# A minibinder for a staphylococcal YolD-like protein

The target is a YolD-like family protein from Staphylococcus, or possibly one domain of it. Its binding site consists of strands and adjoining loops that display both aromatic and charged side chains. A 94-residue minibinder meets this surface with three helices and a loop.

Target sequence: MLIYLKCSSSDHQLNDLNDKLIFKMYHDPTVELRYFVDGYIKTKEGYIHKVDVHTQILHLYEETGFSKVNLLDIVEIK

Starting binder: SKERERLARKLYGKRDEIVDRAAERLSELLGMSEDRVKELAKEIISRMIEGAFDEEVEDYESPEEVLDFFENMSEDEFLDYVGFLVRAIRKKLQ

Here is the predicted structure of the unmutated complex.
């Protein structure tokens, strides 16, 4: 299953993120993300609501709000 | 503003509808009374609504986006949100 639109077989980081996100979606939707925003790497925790493959947005439920993260800004999924 | 207040009232009304709709299932999944799970679910959803109005968090959905979600949840989306509520309640009780 391909979630990251620009994921190629030679892009190890995007392939690893793609596989991890698929696993989390189907088996353990609670995630901890590291992501780029405004020149910084930040961390957030959330529950996966859905992935909009067309817009490349990950939608999460968080304890304090409903959040969106651009898939291309994500550097690590735990 | 009056528009912001009307929007908030709609959101809290939808919160109550969601909680009432979910109460029996939450009670069964958590092994708790309906009254208790409704109280906890209201707190969680209220905090998420407050987050939508928090202009300092740029990556949160707006109140209008949250209202659209609450008004248009499919059955599958509702069950998914219930799953989140179960996990959030369990975490709160730890």
């Amino acid at each position: 299953m391909l979630i990251y639109l620009k994921c190629s077989s030679s892009d190890h980081q995007l392939n690893d993120l793609n596989d991890k996100l698929i696993f989390k979606m189907y088996h353990d939707p609670t995630v901890e993300l590291r992501y780029f925003v405004d020149g910084y790497i930040k961390t957030k925790e959330g529950y996966i609501h859905k992935v909009d493959v067309h817009t490349q947005i990950l939608h999460l439920y968080e304890e304090t709000g409903f959040s969106k993260v651009n898939l291309l800004d994500i550097v690590e999924i735990k | 503003s009056k528009e912001r207040e009307r929007l908030a009232r709609k959101l809290y009304g939808k919160r109550d509808e969601i909680v009432d709709r979910a109460a029996e299932r939450l009670s069964e999944l958590l092994g708790m009374s309906e009254d208790r799970v409704k109280e906890l679910a209201k707190e969680i959803i209220s905090r998420m609504i407050e987050g939508a109005f928090d202009e300092e968090v740029e990556d949160y959905e707006s109140p209008e986006e949250v209202l659209d979600f609450f008004e248009n949840m499919s059955e599958d989306e509702f069950l998914d949100y219930v799953g989140f509520l179960v996990r959030a309640i369990r975490k709160k009780l730890q």

All structures and binding changes here come from a computational model that assesses predicted interfaces; none is measured. Each variant is made from, and compared with, the parent, meaning the best design so far. Mutations are always in the binder, and target residues are labelled as such.

## The face over target Tyr61 and Phe66

Phe70Met replaces a helix 3 ring that rests on target Phe66. It is predicted to be a strongly affinity-reducing change, and no reliable bound arrangement emerges. A flexible methionine probably cannot reproduce the packing of one ring against another.

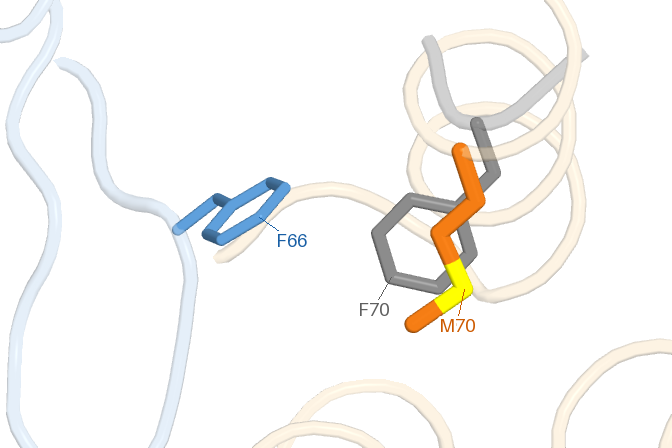
Phe70Met beside target Phe66, with the old side chain in gray, the new one in orange and the target in blue. These views use one predicted model apiece and draw its polar contacts as dashes; the description keeps to bonds found in a majority of the models.

Gly51Ala/Tyr81Phe alters a helix 2 glycine that grazes target Thr64 and a helix 4 tyrosine lying against target Tyr61 and Phe66. The model estimates that binding diminishes. Phe81 keeps both aromatic partners, but binder Asp59 loses its salt bridge to target Lys44, and binder Tyr60 its hydrogen bond to target Glu62. Either mutation might shift the binder's loop.

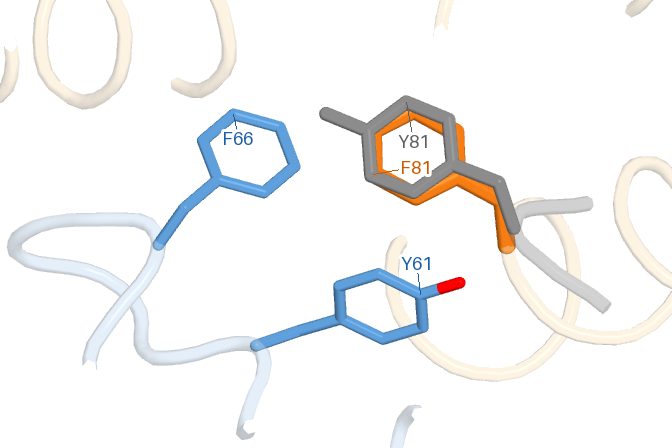
Tyr81Phe with target Tyr61 and Phe66.

Tyr60Trp/Tyr81Val changes the same helix 4 tyrosine along with loop residue Tyr60, which hydrogen-bonds to target Glu62 and Thr64. When the pair enters the parent, predicted binding declines sharply. The complex is too uncertain for its contacts to be read.

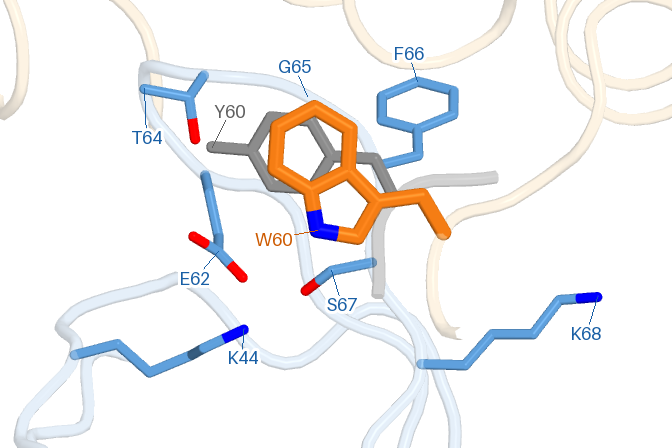
Tyr60Trp among target Glu62, Thr64, Gly65, Phe66 and Ser67.

Tyr81Val alone removes the ring that meets target Tyr61 and Phe66. With it, computed affinity falls steeply, again without a dependable pose. This mutation could thus account for the preceding result, probably because valine is too short to reach the target's rings.

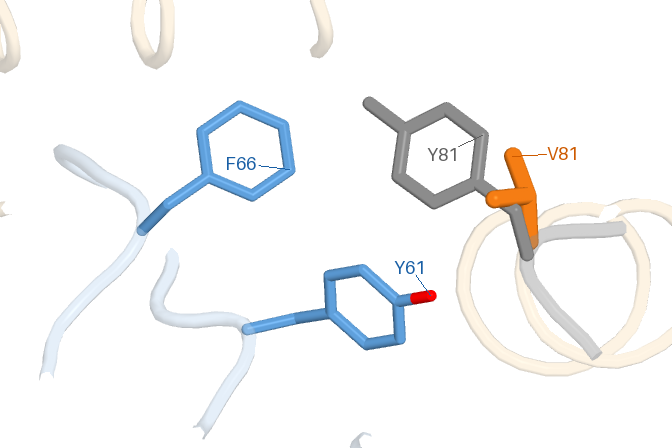
Tyr81Val facing target Tyr61 and Phe66.

## Around the target's Glu62 to Phe66 turn

Met48Val/Glu61Gly shortens two side chains. Met48, on helix 2, contacts target Tyr61, Gly65 and Phe66, while loop residue Glu61 pairs its backbone with that of target Phe66. The combination is predicted to be strongly affinity-reducing, and the binder cannot be placed with confidence. Lost packing and a looser loop are both plausible causes.

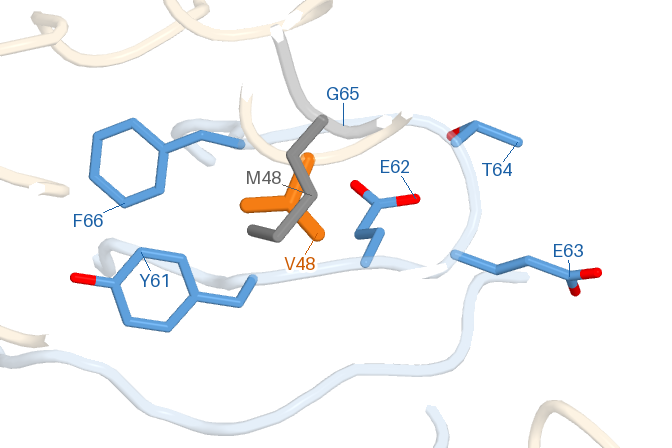
Met48Val beside the target segment from Tyr61 to Phe66.

Met48Gln puts a polar side chain of similar length where methionine touches target Tyr61, Gly65 and Phe66. The model estimates that it boosts binding, and this variant becomes the parent. Gln48 stays against target Gly65 and Phe66 and adds a hydrogen bond to the backbone of target Glu62. Its amide likely satisfies a polar backbone group while filling much the same space.

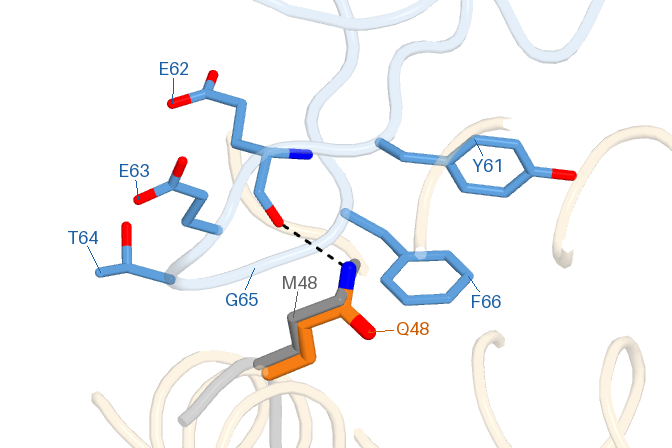
Met48Gln with target Tyr61, Glu62, Gly65 and Phe66.

Gly51Tyr/Tyr81Thr adds a ring at the glycine near target Thr64 and removes the one on target Tyr61 and Phe66. Once both are introduced, predicted binding declines severely, leaving no trustworthy pose. Threonine may fall short as valine does, though crowding by Tyr51 could contribute.

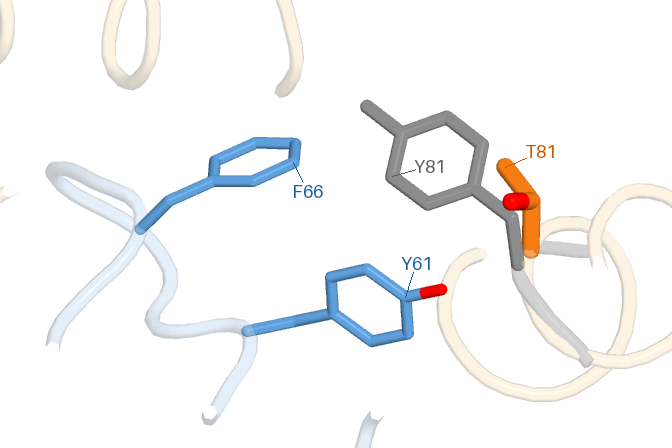
Tyr81Thr, laid onto the parent's pose, with target Tyr61 and Phe66.

Tyr60Phe/Asp80Thr removes the hydroxyl of a tyrosine bonded to target Glu62 and Thr64, and replaces a helix 4 aspartate that skims target Tyr47. Expected affinity holds about steady, and the parent is kept. Phe60 lies along the turn without those hydrogen bonds, while Thr80 settles against target Tyr47. Either the bonds matter little or the new packing offsets their loss.

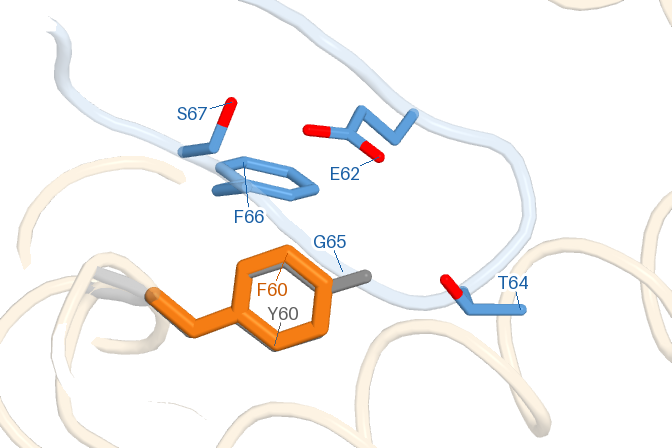
Tyr60Phe against target Glu62, Thr64, Gly65, Phe66 and Ser67.

Gln48Tyr/Phe69His replaces the glutamine bonded to target Glu62 and a helix 3 ring that contacts target His49, Tyr61 and Phe66. This is modelled as a heavily affinity-reducing change, with no credible docking. Tyrosine may be too bulky for the turn, or histidine too polar for the aromatic patch.

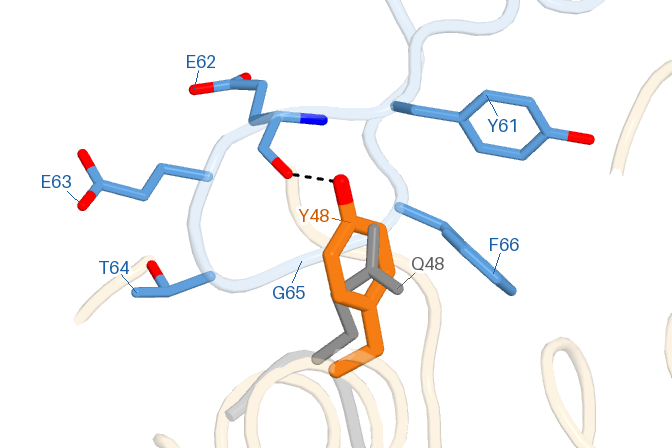
Gln48Tyr next to target residues Tyr61 through Phe66.

## The binder's loop and its flanking helices

In Asp59Leu/Phe84Gly, the original loop aspartate forms a salt bridge with target Lys44, and the helix 4 phenylalanine covers target Tyr47, Tyr61 and Glu62. The model estimates greatly diminished binding and cannot settle on a complex. A charge and a broad packing surface disappear together, so their shares of the loss are unknown.

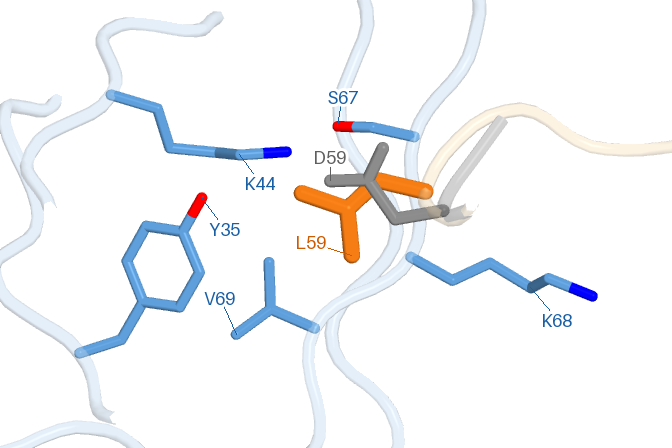
Asp59Leu, laid onto the parent's pose, near target Tyr35, Lys44 and Lys68.

Gly51Ser adds a small side chain where glycine only brushes target Thr64. When it is introduced, predicted binding declines. Ser51 hydrogen-bonds to the backbone of target Thr64, while binder Tyr60 loses its bond to target Glu62. Even a small side chain here may disturb how the turn sits against the binder.

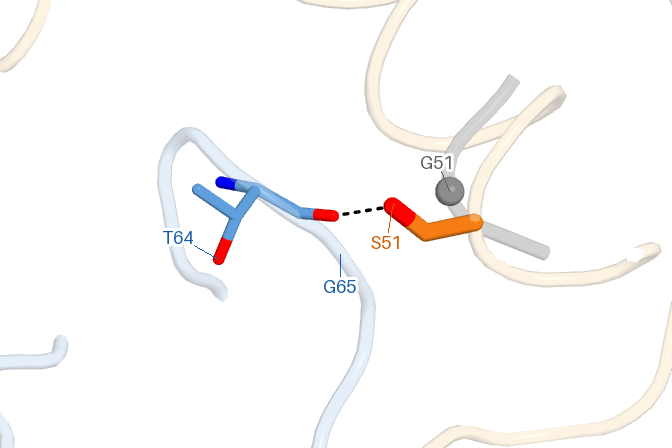
Gly51Ser beside target Thr64 and Gly65.

Glu61Asp shortens a loop residue that hydrogen-bonds to target His59 and lies against target Phe66 and Lys68. Computed affinity stays about level, and the mutation is not kept. Asp61 trades the bond to target His59 for a salt bridge with target Lys68. Its backbone still pairs with target Phe66, which may explain the tolerance.

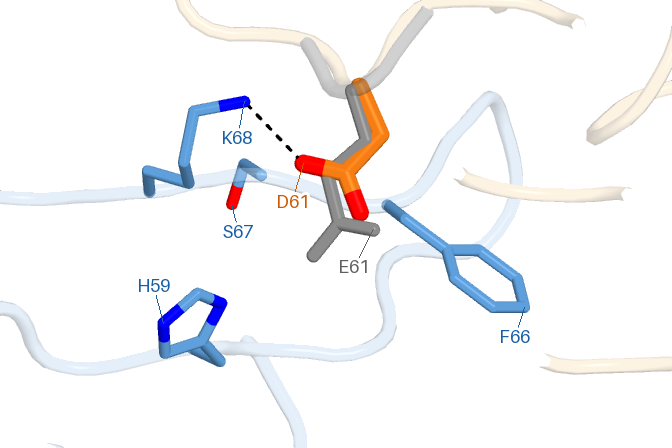
Glu61Asp with target His59, Phe66, Ser67 and Lys68.

Gly51Asn places an amide at the glycine bordering target Thr64. The prediction is an affinity-reducing change. As with serine, a hydrogen bond forms to the backbone of target Thr64, and binder Tyr60 loses its bond to target Glu62. The new bond apparently does not repay the cost of accommodating a side chain.

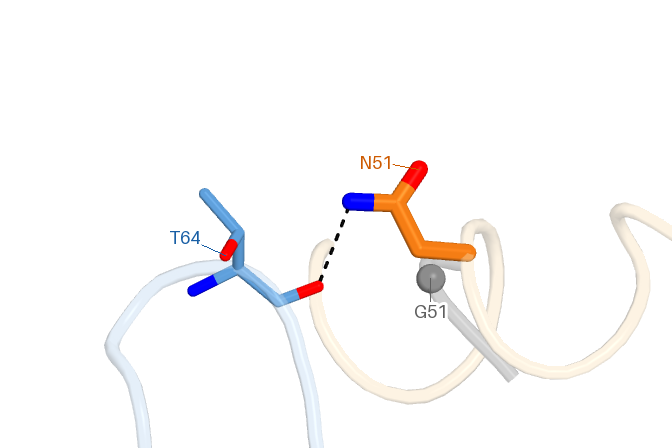
Gly51Asn next to target Thr64.

Glu61Leu/Asp80Asn neutralizes two acids, the first touching target His59, Phe66 and Lys68, the second just reaching target Tyr47. The model estimates stronger binding, and both mutations join Gln48 in the parent. Leu61 gives up the bond to target His59 but keeps the backbone pairing and packing. Asn80 hydrogen-bonds to target Tyr61 and the backbone of target Ile48, and binder Glu77 gains a bond to target His49. Nonpolar packing, the new bonds or reduced negative charge could each help; neither mutation is tested alone.

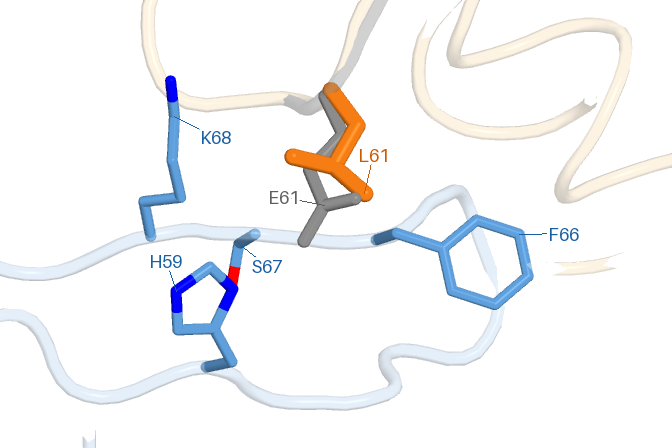
Glu61Leu with target His59, Phe66, Ser67 and Lys68.

## Helix 2 and the charged rim

Arg47Ser/Gln48Trp changes an arginine in light contact with target Glu63 and Thr64, and the glutamine bonded to target Glu62. When both enter the parent, predicted binding declines steeply. Trp48 retains that backbone bond and packs broadly, and Ser47 meets target Thr64, but binder Tyr60 loses contact with target Phe66 and binder Glu65 its salt bridge to target Lys68. The large indole may displace its neighbours.

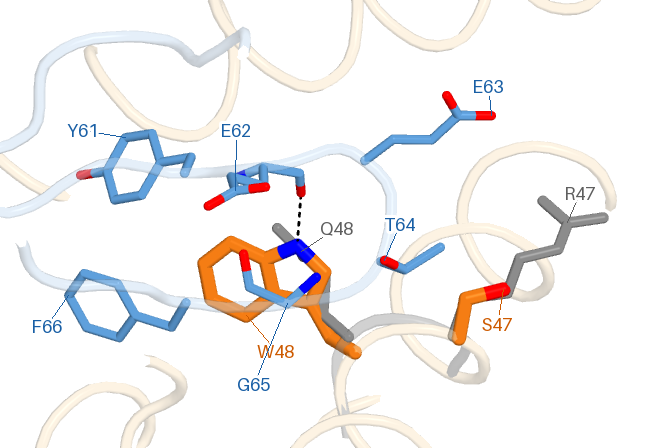
Gln48Trp and Arg47Ser along target residues Tyr61 through Phe66.

Gln48Arg/Glu65Gln replaces the same glutamine and the helix 3 glutamate paired with target Lys68. With these mutations, expected affinity falls a long way. Arg48 bonds to the backbones of target Glu62 and Glu63, but Gln65 scarcely reaches target Lys68, and binder Tyr60 and Leu61 both lose contacts. Extra bulk at position 48, the missing salt bridge or both may be responsible.

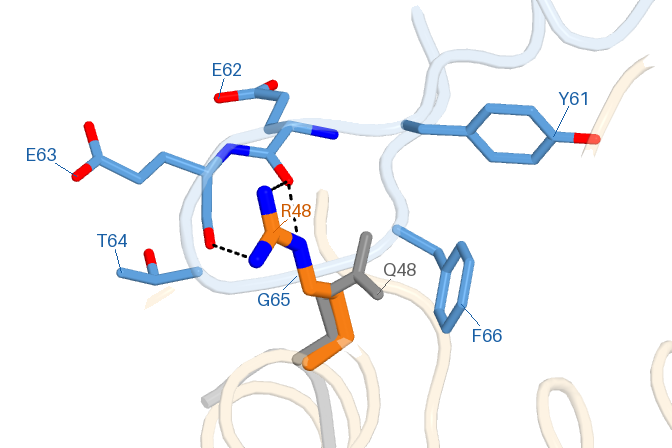
Gln48Arg with target Glu62, Glu63, Gly65 and Phe66.

Arg47Pro/Lys91Arg alters the arginine at the edge of the target's turn and a helix 4 lysine that bridges target Glu45 and Glu63. It is predicted to be roughly affinity-neutral, so the parent stands. Pro47 makes only glancing contact, and Arg91 pairs with target Glu45 alone. A new salt bridge from binder Glu77 to target Lys50 may compensate.

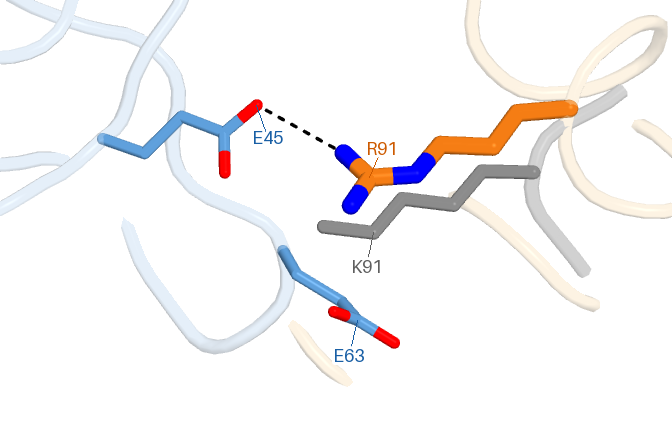
Lys91Arg with target Glu45 and Glu63.

Asp59Glu/Arg87Gln lengthens the acid paired with target Lys44 and replaces a helix 4 arginine that engages target Asp28, Thr30 and Tyr47. The model estimates little change in binding, and neither mutation is carried forward. Glu59 preserves the salt bridge and the backbone bond to target Lys68, while Gln87 keeps only the packing on target Tyr47. The arginine's polar contacts seem to add little, perhaps because water competes for them.

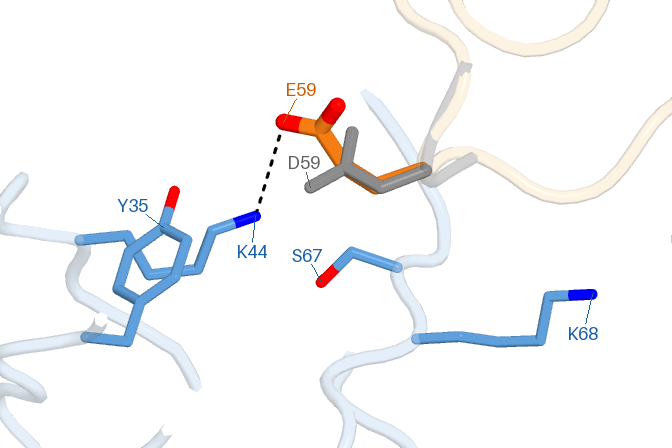
Asp59Glu near target Tyr35, Lys44, Ser67 and Lys68.

## Helices 3 and 4 at target Phe66

Val66Met/Tyr81Trp enlarges two binder residues that touch target Phe66, the tyrosine also meeting target Tyr61. When the pair is introduced, predicted binding declines. Met66 stays on target Phe66, but Trp81 loses that contact, and binder Asn80 no longer packs against target Tyr61. The added volume probably disrupts a close fit, though either mutation could be the cause.

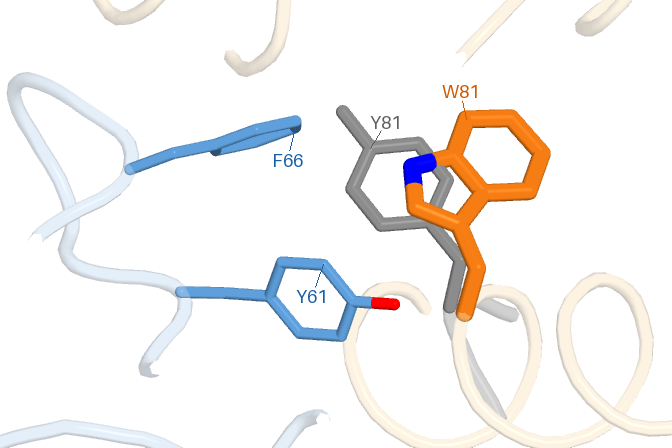
Tyr81Trp with target Tyr61 and Phe66.

## The whole interface

The best design overall is Met48Gln/Glu61Leu/Asp80Asn. It is predicted to bind far better than the starting binder, and its interface is modelled with confidence.

Final binder: SKERERLARKLYGKRDEIVDRAAERLSELLGMSEDRVKELAKEIISRQIEGAFDEEVEDYLSPEEVLDFFENMSEDEFLNYVGFLVRAIRKKLQ

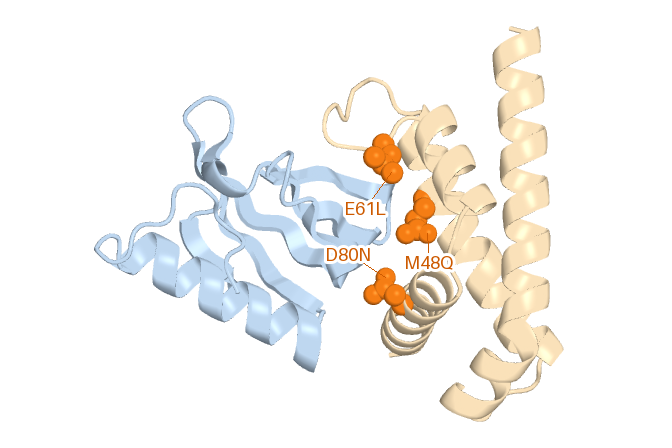
The final complex, with the target in pale blue, the binder in pale orange and the side chains that differ from the start as orange spheres.

The predictions favor a binder that covers target Tyr61 and Phe66 with aromatic rings. The evidence is clearest for binder Phe70 and Tyr81, where single nonaromatic replacements are very costly. Binder Phe69 and Phe84 appear to belong to the same cluster, although they are changed only in pairs.

At the target's turn, the predictions favor a medium-sized, neutral hydrogen-bonding side chain, glutamine, at binder position 48, and glycine at 51. In the binder's loop, they favor an acid at 59, tyrosine or phenylalanine at 60, and intact backbone pairing with target Phe66 and Lys68. Binder Leu61 and Asn80 are favored as a pair. Positions 47, 87 and 91 look more tolerant, while binder Glu65 is prudently kept opposite target Lys68.

The changes to avoid are stripping rings from the aromatic cluster, enlarging binder positions 66 and 81 together, adding a side chain at 51 and, probably, adding bulk at 48. An extra hydrogen bond does not by itself improve predicted binding; it seems to help only when the surrounding fit is preserved.